User: The target is a DUF6538 domain-containing protein from Sphingomonadaceae.

Target sequence: MLKMRLMTHVRRSSDGGFEVRIVVPPDLQSTVGKANLTKRLGRLSMLEANRRAAPVICHFQRVLEQARAGCDDVGPPAQTALPMSRGQT

Starting nanobody, numbered sequentially: EVQLVESGGGLVQAGGSLRLSCAASGFSVSTATSTWYRQAPGKEREWVAAININGNTLYADSVKGRFTISRDNSKNTVYLQMNSLKPEDTAVYYCNVAERLGEYRFRHYWGQGTQVTVSS

Predicted starting complex, target first:
């Protein structure tokens, strides 16, 4: 007997379907405008839910990366490039 | 060209207050999330406070109840009112603006920073 598992960030919704849900870190919530990124997948089999969730998870992770200061910055004062981010050497 | 200029830093005694300003040009602060960060020597940059386009605010736990972020759209300026200052608040304070390029696409701009020094 094989046990099918939901992927990380995939959960059952209250309507009997599935959803993707990723918590937005506090430092990004103001930029993103939400405490969570969510997308309902609908009433699907677990296999289909996991398949449909993969691109949604990738997209949400990219959104968080773009919301994070330090990625694609313009005019950075000092926070980029060096492996040691605790100040300047 | 977008420019952010921080001001209002200085030397202040513990328990004192300062008000930082971040004046923007080339961009309207009313359409963006504005964020204050700080960096002390030898430490990583720390998120301090943010105000989103709807005026909702969030604060780091270390500054809650002492600092207040606000925005004046008519002056295109974001403020950080800092009360009950402590020596551990000593840092260069940076203003950051997240320009929304799409529903989930952003571009960040930084100011040059303003030094805050809190003496015992």
């Amino acid at each position: 007997m094989l046990k099918m598992r939901l992927m990380t960030h995939v959960r059952r919704s209250s309507d009997g379907g599935f959803e993707v849900r990723i918590v937005v870190p506090p430092d990004l919530q103001s930029t993103v405008g939400k405490a969570n990124l969510t997308k309902r997948l609908g009433r699907l089999s677990m296999l289909e839910a996991n398949r449909r969730a993969a691109p949604v998870i990738c997209h949400f992770q990219r959104v968080l990366e773009q919301a994070r200061a330090g990625c694609d910055d313009v005019g950075p004062p000092a926070q980029t490039a060096l492996p040691m981010s605790r100040g300047q050497t | 060209e977008v420019q952010l200029v921080e001001s209002g830093g200085g030397l202040v005694q513990a328990g004192g207050s300062l008000r930082l300003s971040c004046a923007a040009s080339g961009f309207s602060v009313s359409t963006a999330t504005s964020t204050w960060y700080r960096q002390a020597p030898g430490k990583e940059r720390e998120w301090v406070a943010a105000i989103n386009i709807n005026g909702n605010t969030l604060y780091a736990d270390s500054v809650k109840g002492r600092f207040t972020i606000s925005r004046d759209n008519s002056k295109n300026t974001v403020y950080l009112q800092m009360n009950s200052l402590k020596p551990e608040d000593t840092a260069v304070y940076y203003c950051n603006v997240a320009e929304r390029l799409g529903e989930y696409r952003f571009r960040h701009y930084w100011g040059q920073g303003t030094q805050v020094t809190v003496s015992s």

Reply: All structures and binding changes here are computed, reflecting how a structure prediction model rates each variant's interface, and none is measured.

User: What does lysine in place of the binder's Asn52, in CDR2, do?

Reply: Predicted affinity decreases, so the starting design remains the parent. Asn52 only grazes the target's Ser30, and with lysine the model cannot place the binder reliably. A long, charged side chain may fit poorly there.

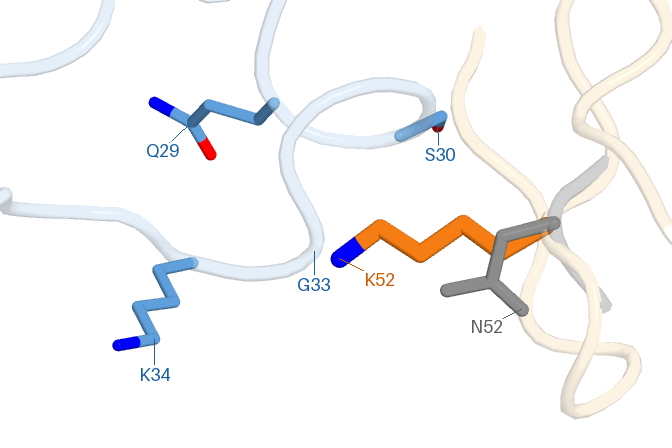
Lysine in place of Asn52, overlaid on the parent's pose near target Ser30, with the old side chain gray, the new orange and the target blue. Here and below, any dashes link polar atoms that lie close in one sampled model; the discussion ignores those that don't recur across predictions.

User: And alanine in place of Tyr104, in CDR3?

Reply: This is expected to be a stronger binder and becomes the parent. Tyrosine hydrogen-bonds to the target's Lys34 and rests against Leu37 and Val63. Alanine keeps only Val63, and two hydrogen bonds elsewhere disappear. Those losses don't explain the gain, though a smaller residue may let the loop settle better.

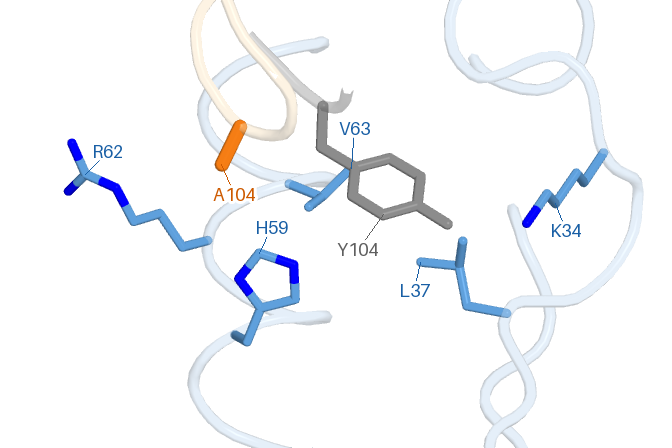
Alanine in place of Tyr104, with target Lys34, Leu37 and Val63.

User: What about leucine in place of Phe106, also in CDR3?

Reply: Predicted affinity decreases sharply, and the parent stays. The phenyl ring lies against the target's Thr31, Gln66 and Ala67, whereas the leucine variant has no dependable placement. Hydrophobicity alone seems insufficient without the broad, flat ring.

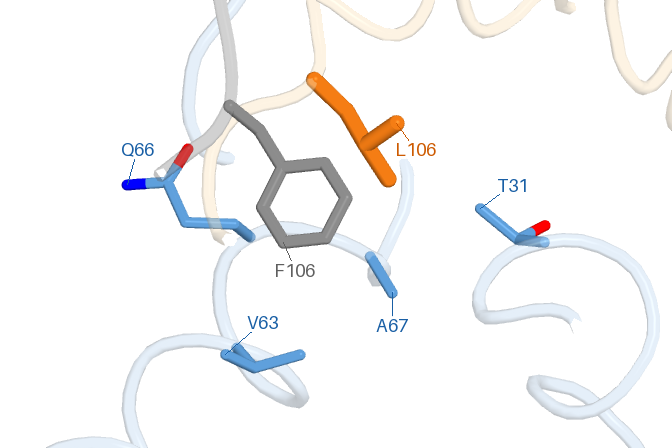
Leucine in place of Phe106, with target Thr31, Gln66 and Ala67.

User: Suppose CDR3 takes isoleucine in place of Ala98 and proline in place of Glu103?

Reply: The variant is expected to be a much weaker binder and is dropped. Ala98 just brushes the target's Thr31 and Glu103 leans on His59, but the variant's position is uncertain. Isoleucine could crowd the interface, or proline could distort the loop.

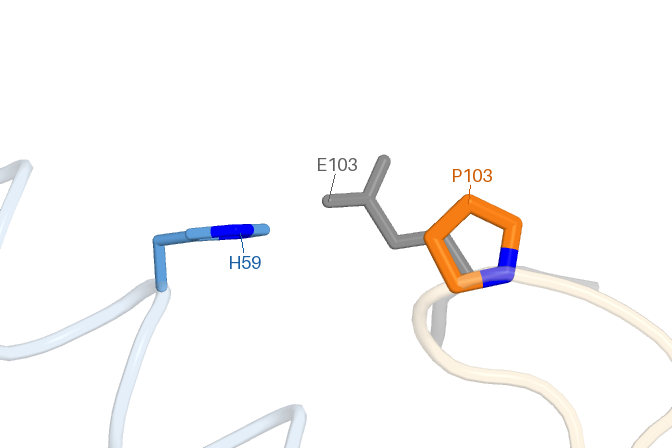
Proline in place of Glu103, with target His59.

User: How about glutamine in place of Thr33, in CDR1, with isoleucine in place of His108, in CDR3?

Reply: Predicted affinity falls steeply, leaving the parent unchanged. Thr33 hydrogen-bonds to the target's Ser30 backbone, and His108 to the backbone of Ala67 and Arg68. No convincing complex emerges for the variant. Glutamine is longer and isoleucine's side chain cannot hydrogen-bond, so either could be responsible.

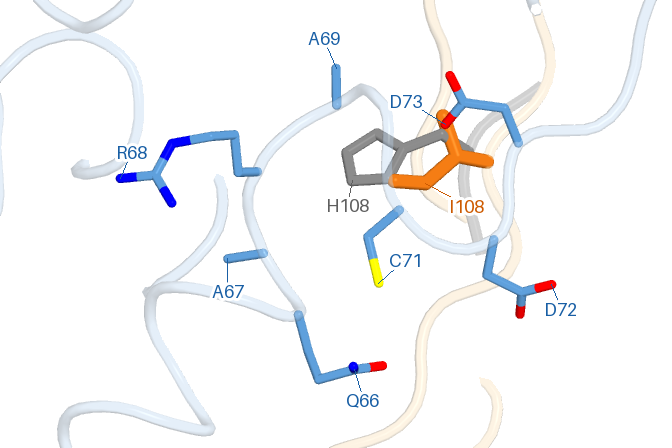
Isoleucine in place of His108, overlaid on the parent's pose near target Ala67, Arg68 and Ala69.

User: And asparagine in place of Thr33, alone?

Reply: It is also expected to be a far weaker binder and is discarded. Threonine nestles against the target's Ser30 and Thr31, while asparagine leaves the docking unresolved. The site may prefer a compact hydroxyl to an amide.

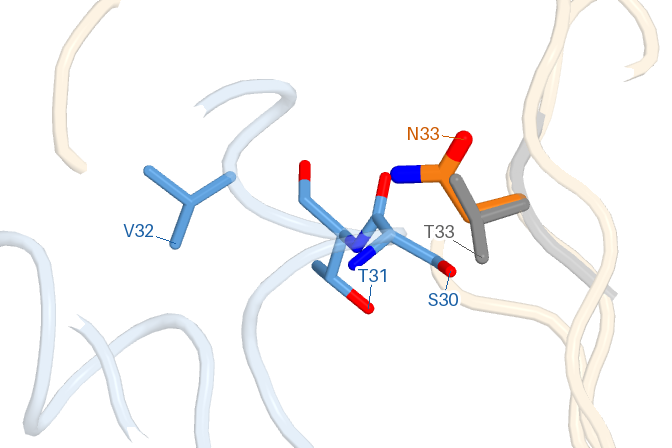
Asparagine in place of Thr33, overlaid on the parent's pose near target Ser30 and Thr31.

User: In CDR2, what about threonine in place of Ile51 and asparagine in place of Leu58?

Reply: Predicted affinity increases, and both mutations carry forward. Leu58 only skims the target's Pro26, Gln29 and Ser30, whereas asparagine hydrogen-bonds to the Pro26 backbone. The binder's Asn52 also gains a bond to the Ser30 backbone. Neither residue at 51 makes steady contact, but this round cannot divide the credit.

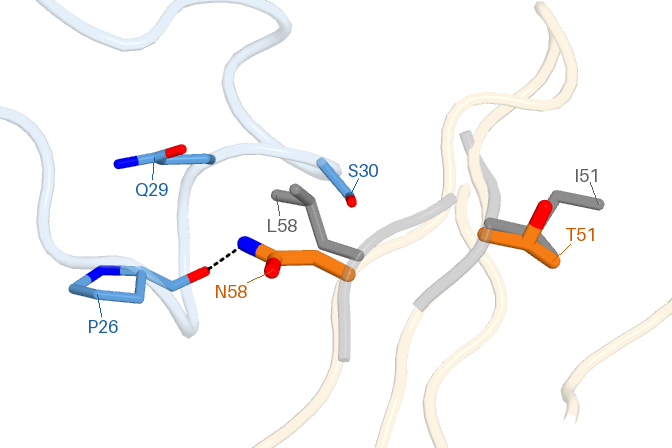
Threonine in place of Ile51 and asparagine in place of Leu58, with target Pro26, Gln29 and Ser30.

User: What does leucine in place of Ala104 do?

Reply: It is expected to be a weaker binder, so alanine stays. Both touch the target's Val63, but with leucine the binder's Asn52, Arg100 and His108 each lose a hydrogen bond to the target's backbone. As with tyrosine, bulk here may hinder seating.

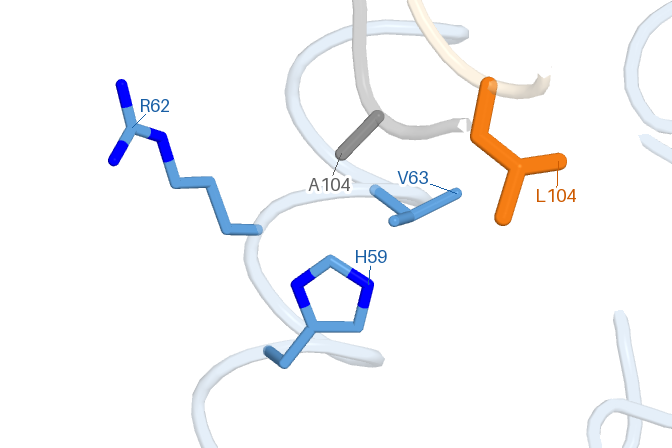
Leucine in place of Ala104, with target His59, Arg62 and Val63.

User: And leucine in place of Ala104 together with isoleucine in place of Asn56, in CDR2?

Reply: Predicted affinity again decreases, and neither is kept. Isoleucine trades a hydrogen bond with the target's Ser30 for a glancing touch. Leucine additionally reaches His59, but the binder's Arg100 loses its bond to the target's Val32 backbone. Since leucine alone is unfavorable, isoleucine's effect is unclear.

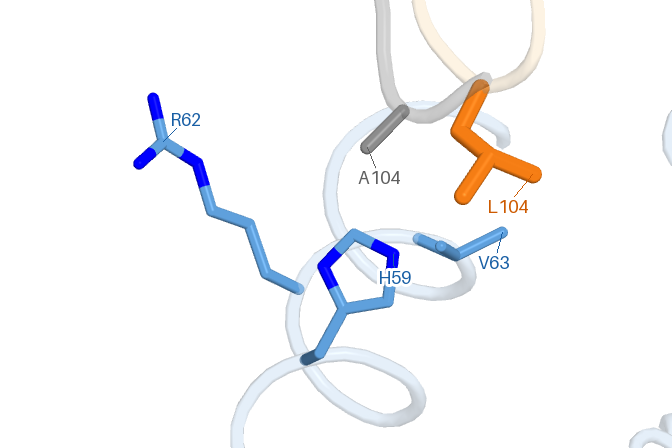
Leucine in place of Ala104, with target His59 and Val63.

User: What about leucine in place of Asn56 and tyrosine in place of Phe106?

Reply: A much weaker binder is expected, so the parent stands. The model finds no trustworthy arrangement. Leucine cannot reproduce asparagine's side-chain hydrogen bonding near the target's Ser30, and tyrosine's hydroxyl may not fit beside Thr31, Gln66 and Ala67. Either could matter.

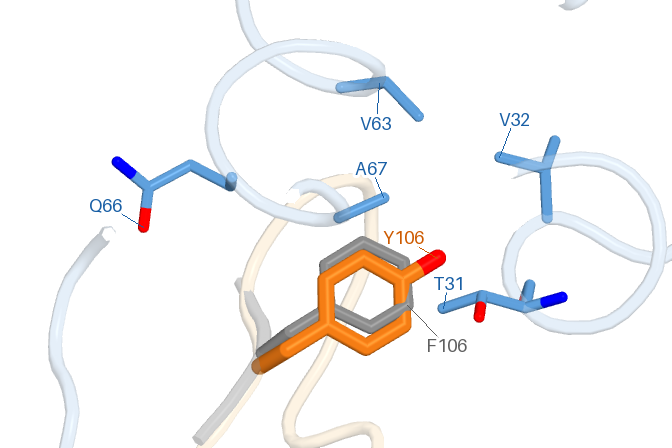
Tyrosine in place of Phe106, overlaid on the parent's pose near target Thr31, Gln66 and Ala67.

User: And serine in place of Phe106 with lysine in place of His108?

Reply: Predicted affinity drops heavily, and the pair is set aside. The binder cannot be positioned with confidence. Serine removes the phenyl ring, while flexible lysine may not reproduce histidine's bonds to the target's backbone from Gln66 to Arg68.

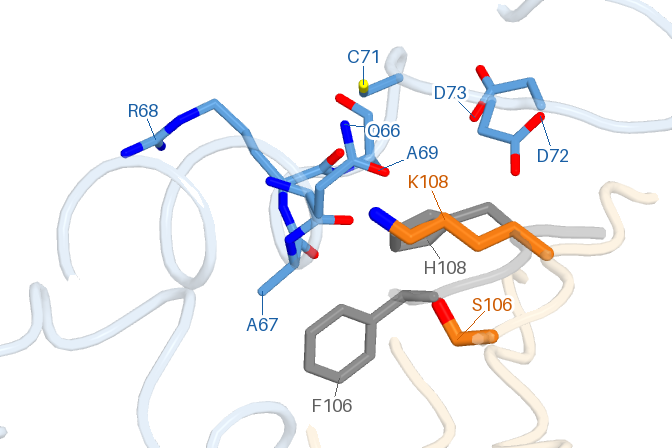
Serine in place of Phe106 and lysine in place of His108, overlaid on the parent's pose near target Gln66 to Ala69.

User: What if the binder takes arginine in place of Thr31, serine in place of Thr33, isoleucine in place of Asn56 and valine in place of Arg105?

Reply: This is expected to be a stronger binder and is the new parent. Ser33 hydrogen-bonds to the target's Thr31 instead of the Ser30 backbone. Ile56 now lies against Gln29, Ser30 and Gly33, bonding to Ser30 through its own backbone. The binder's Phe106 also reaches the target's Val63. Binder positions 31 and 105 make no lasting contact before or after, and no single mutation can claim the gain.

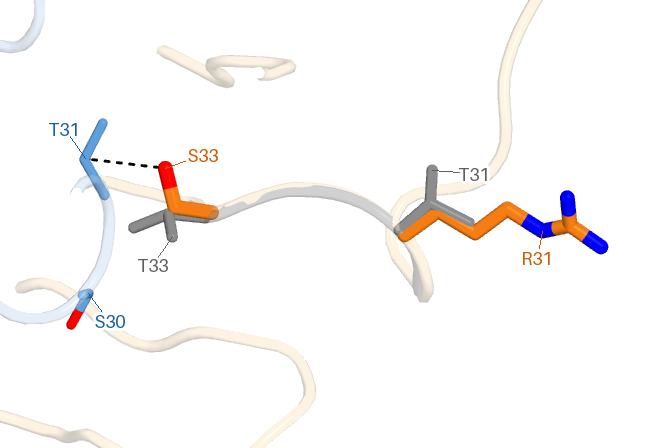
Serine in place of Thr33 and arginine in place of binder Thr31, with the old binder overlaid on the new pose near target Ser30 and Thr31.

User: How about threonine in place of Ile53, in CDR2, and arginine in place of Tyr109, in CDR3?

Reply: Predicted affinity increases, and both join the parent. Neither position touches the target consistently, before or after. The binder's Asn58 regains its bond to the target's Pro26 backbone, so the effect may be indirect.

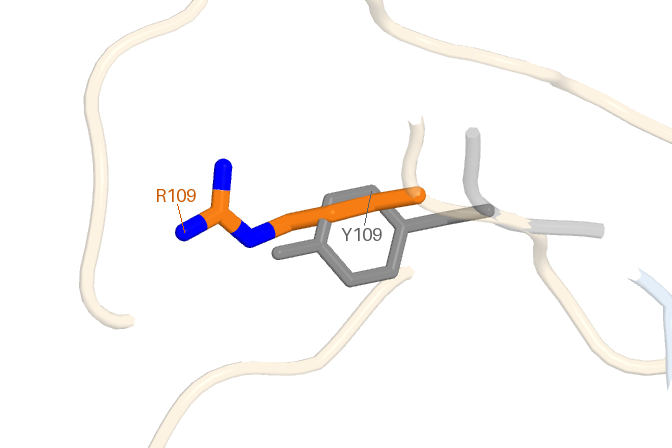
Arginine in place of Tyr109, with no target residue close enough to draw.

User: And valine in place of Ala50, in CDR2?

Reply: The variant is expected to be a weaker binder, so alanine remains. Valine presses against the target's Asp27 and Ser30, but alanine's backbone hydrogen bond to Ser30 is lost. Branching may prevent that close approach.

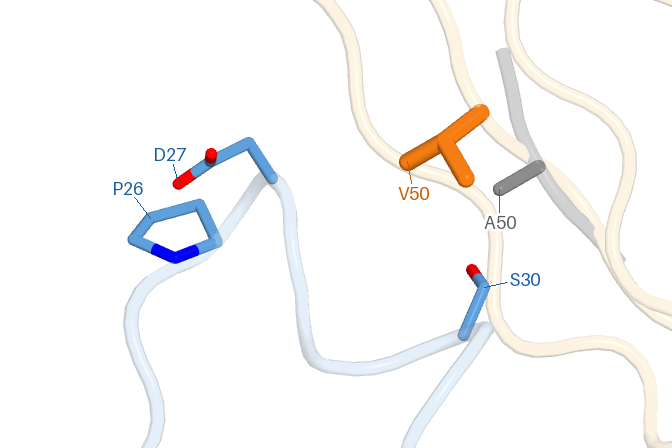
Valine in place of Ala50, with target Asp27 and Ser30.

User: What about glutamine in place of Ile56, arginine in place of Asn58, methionine in place of Glu103 and tryptophan in place of Phe106?

Reply: Predicted affinity decreases greatly, and none is retained. In the parent these residues meet the target's Ser30, Pro26, His59 and Ala67, respectively, but the variant has no reliable fit. Larger side chains may crowd the interface, though no culprit is isolated.

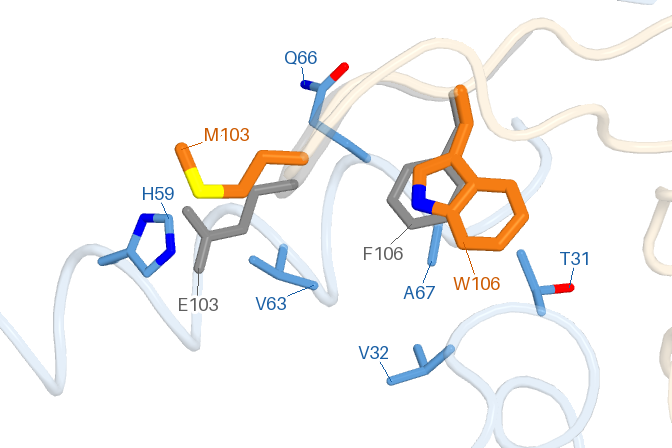
Tryptophan in place of Phe106 and methionine in place of Glu103, overlaid on the parent's pose near target Thr31, His59 and Val63.

User: And threonine in place of Ser33 with isoleucine in place of Thr51?

Reply: Restoring these starting residues is expected to give a far weaker binder, so the parent holds. Thr33 bonds to the target's Ser30 backbone instead of Thr31, and position 51 loses its faint touch on Ser30. The binder shifts, and its Ala50 and Asn52 lose their bonds to Ser30. Earlier parents tolerate both residues, so context probably matters.

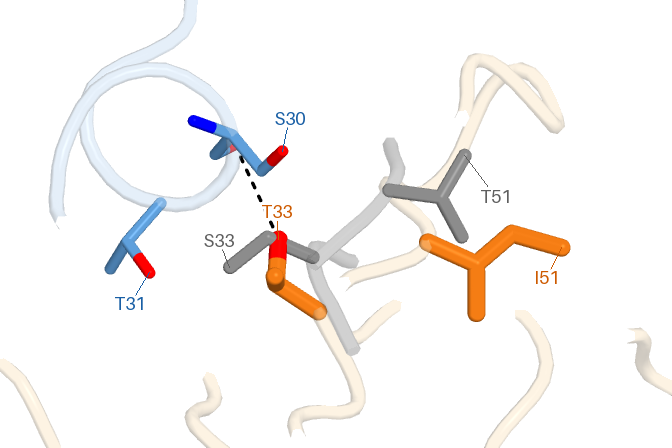
Threonine in place of Ser33 and isoleucine in place of Thr51, with target Ser30 and Thr31.

User: Which design is best overall?

Reply: The one from the round introducing Thr53 and Arg109. It is expected to be a far stronger binder than the start, with a moderately confident interface.

Its sequence: EVQLVESGGGLVQAGGSLRLSCAASGFSVSRASSTWYRQAPGKEREWVAATNTNGITNYADSVKGRFTISRDNSKNTVYLQMNSLKPEDTAVYYCNVAERLGEAVFRHRWGQGTQVTVSS

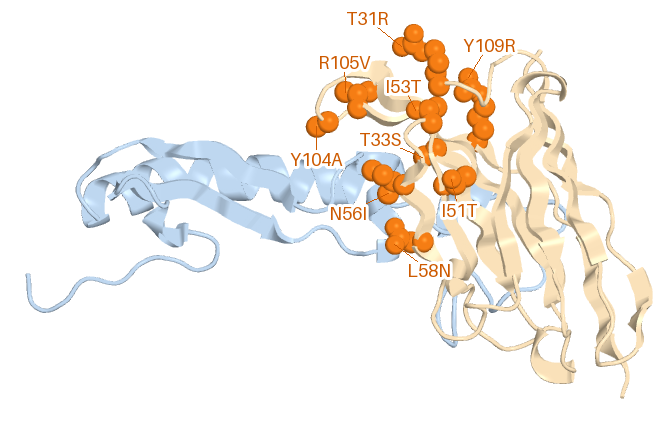
The final complex, target pale blue and binder pale orange, with side chains that differ from the start as orange spheres.

User: What does this target want from a binder?

Reply: The predictions favor a close fit around the target's Pro26 to Gly33. There the binder uses small Ser33 and Ala50, hydrophobic Ile56, and Asn52, Asn58 and Arg100 for hydrogen bonds to the target's backbone. Ser33, Ile56 and Asn58 are supported only in combinations.

Along the target's Val63 to Ala67, they favor a small residue at binder position 104 and phenylalanine at 106. His108 supplies backbone-directed bonds, though it is never changed alone. In the framework, Tyr37 and Trp110 cover the target's Ala69, and Trp47 covers Pro26 and Asp27.

They disfavor extra bulk at binder positions 50 and 104, lysine at 52, amides at 33, and replacing Phe106 or His108.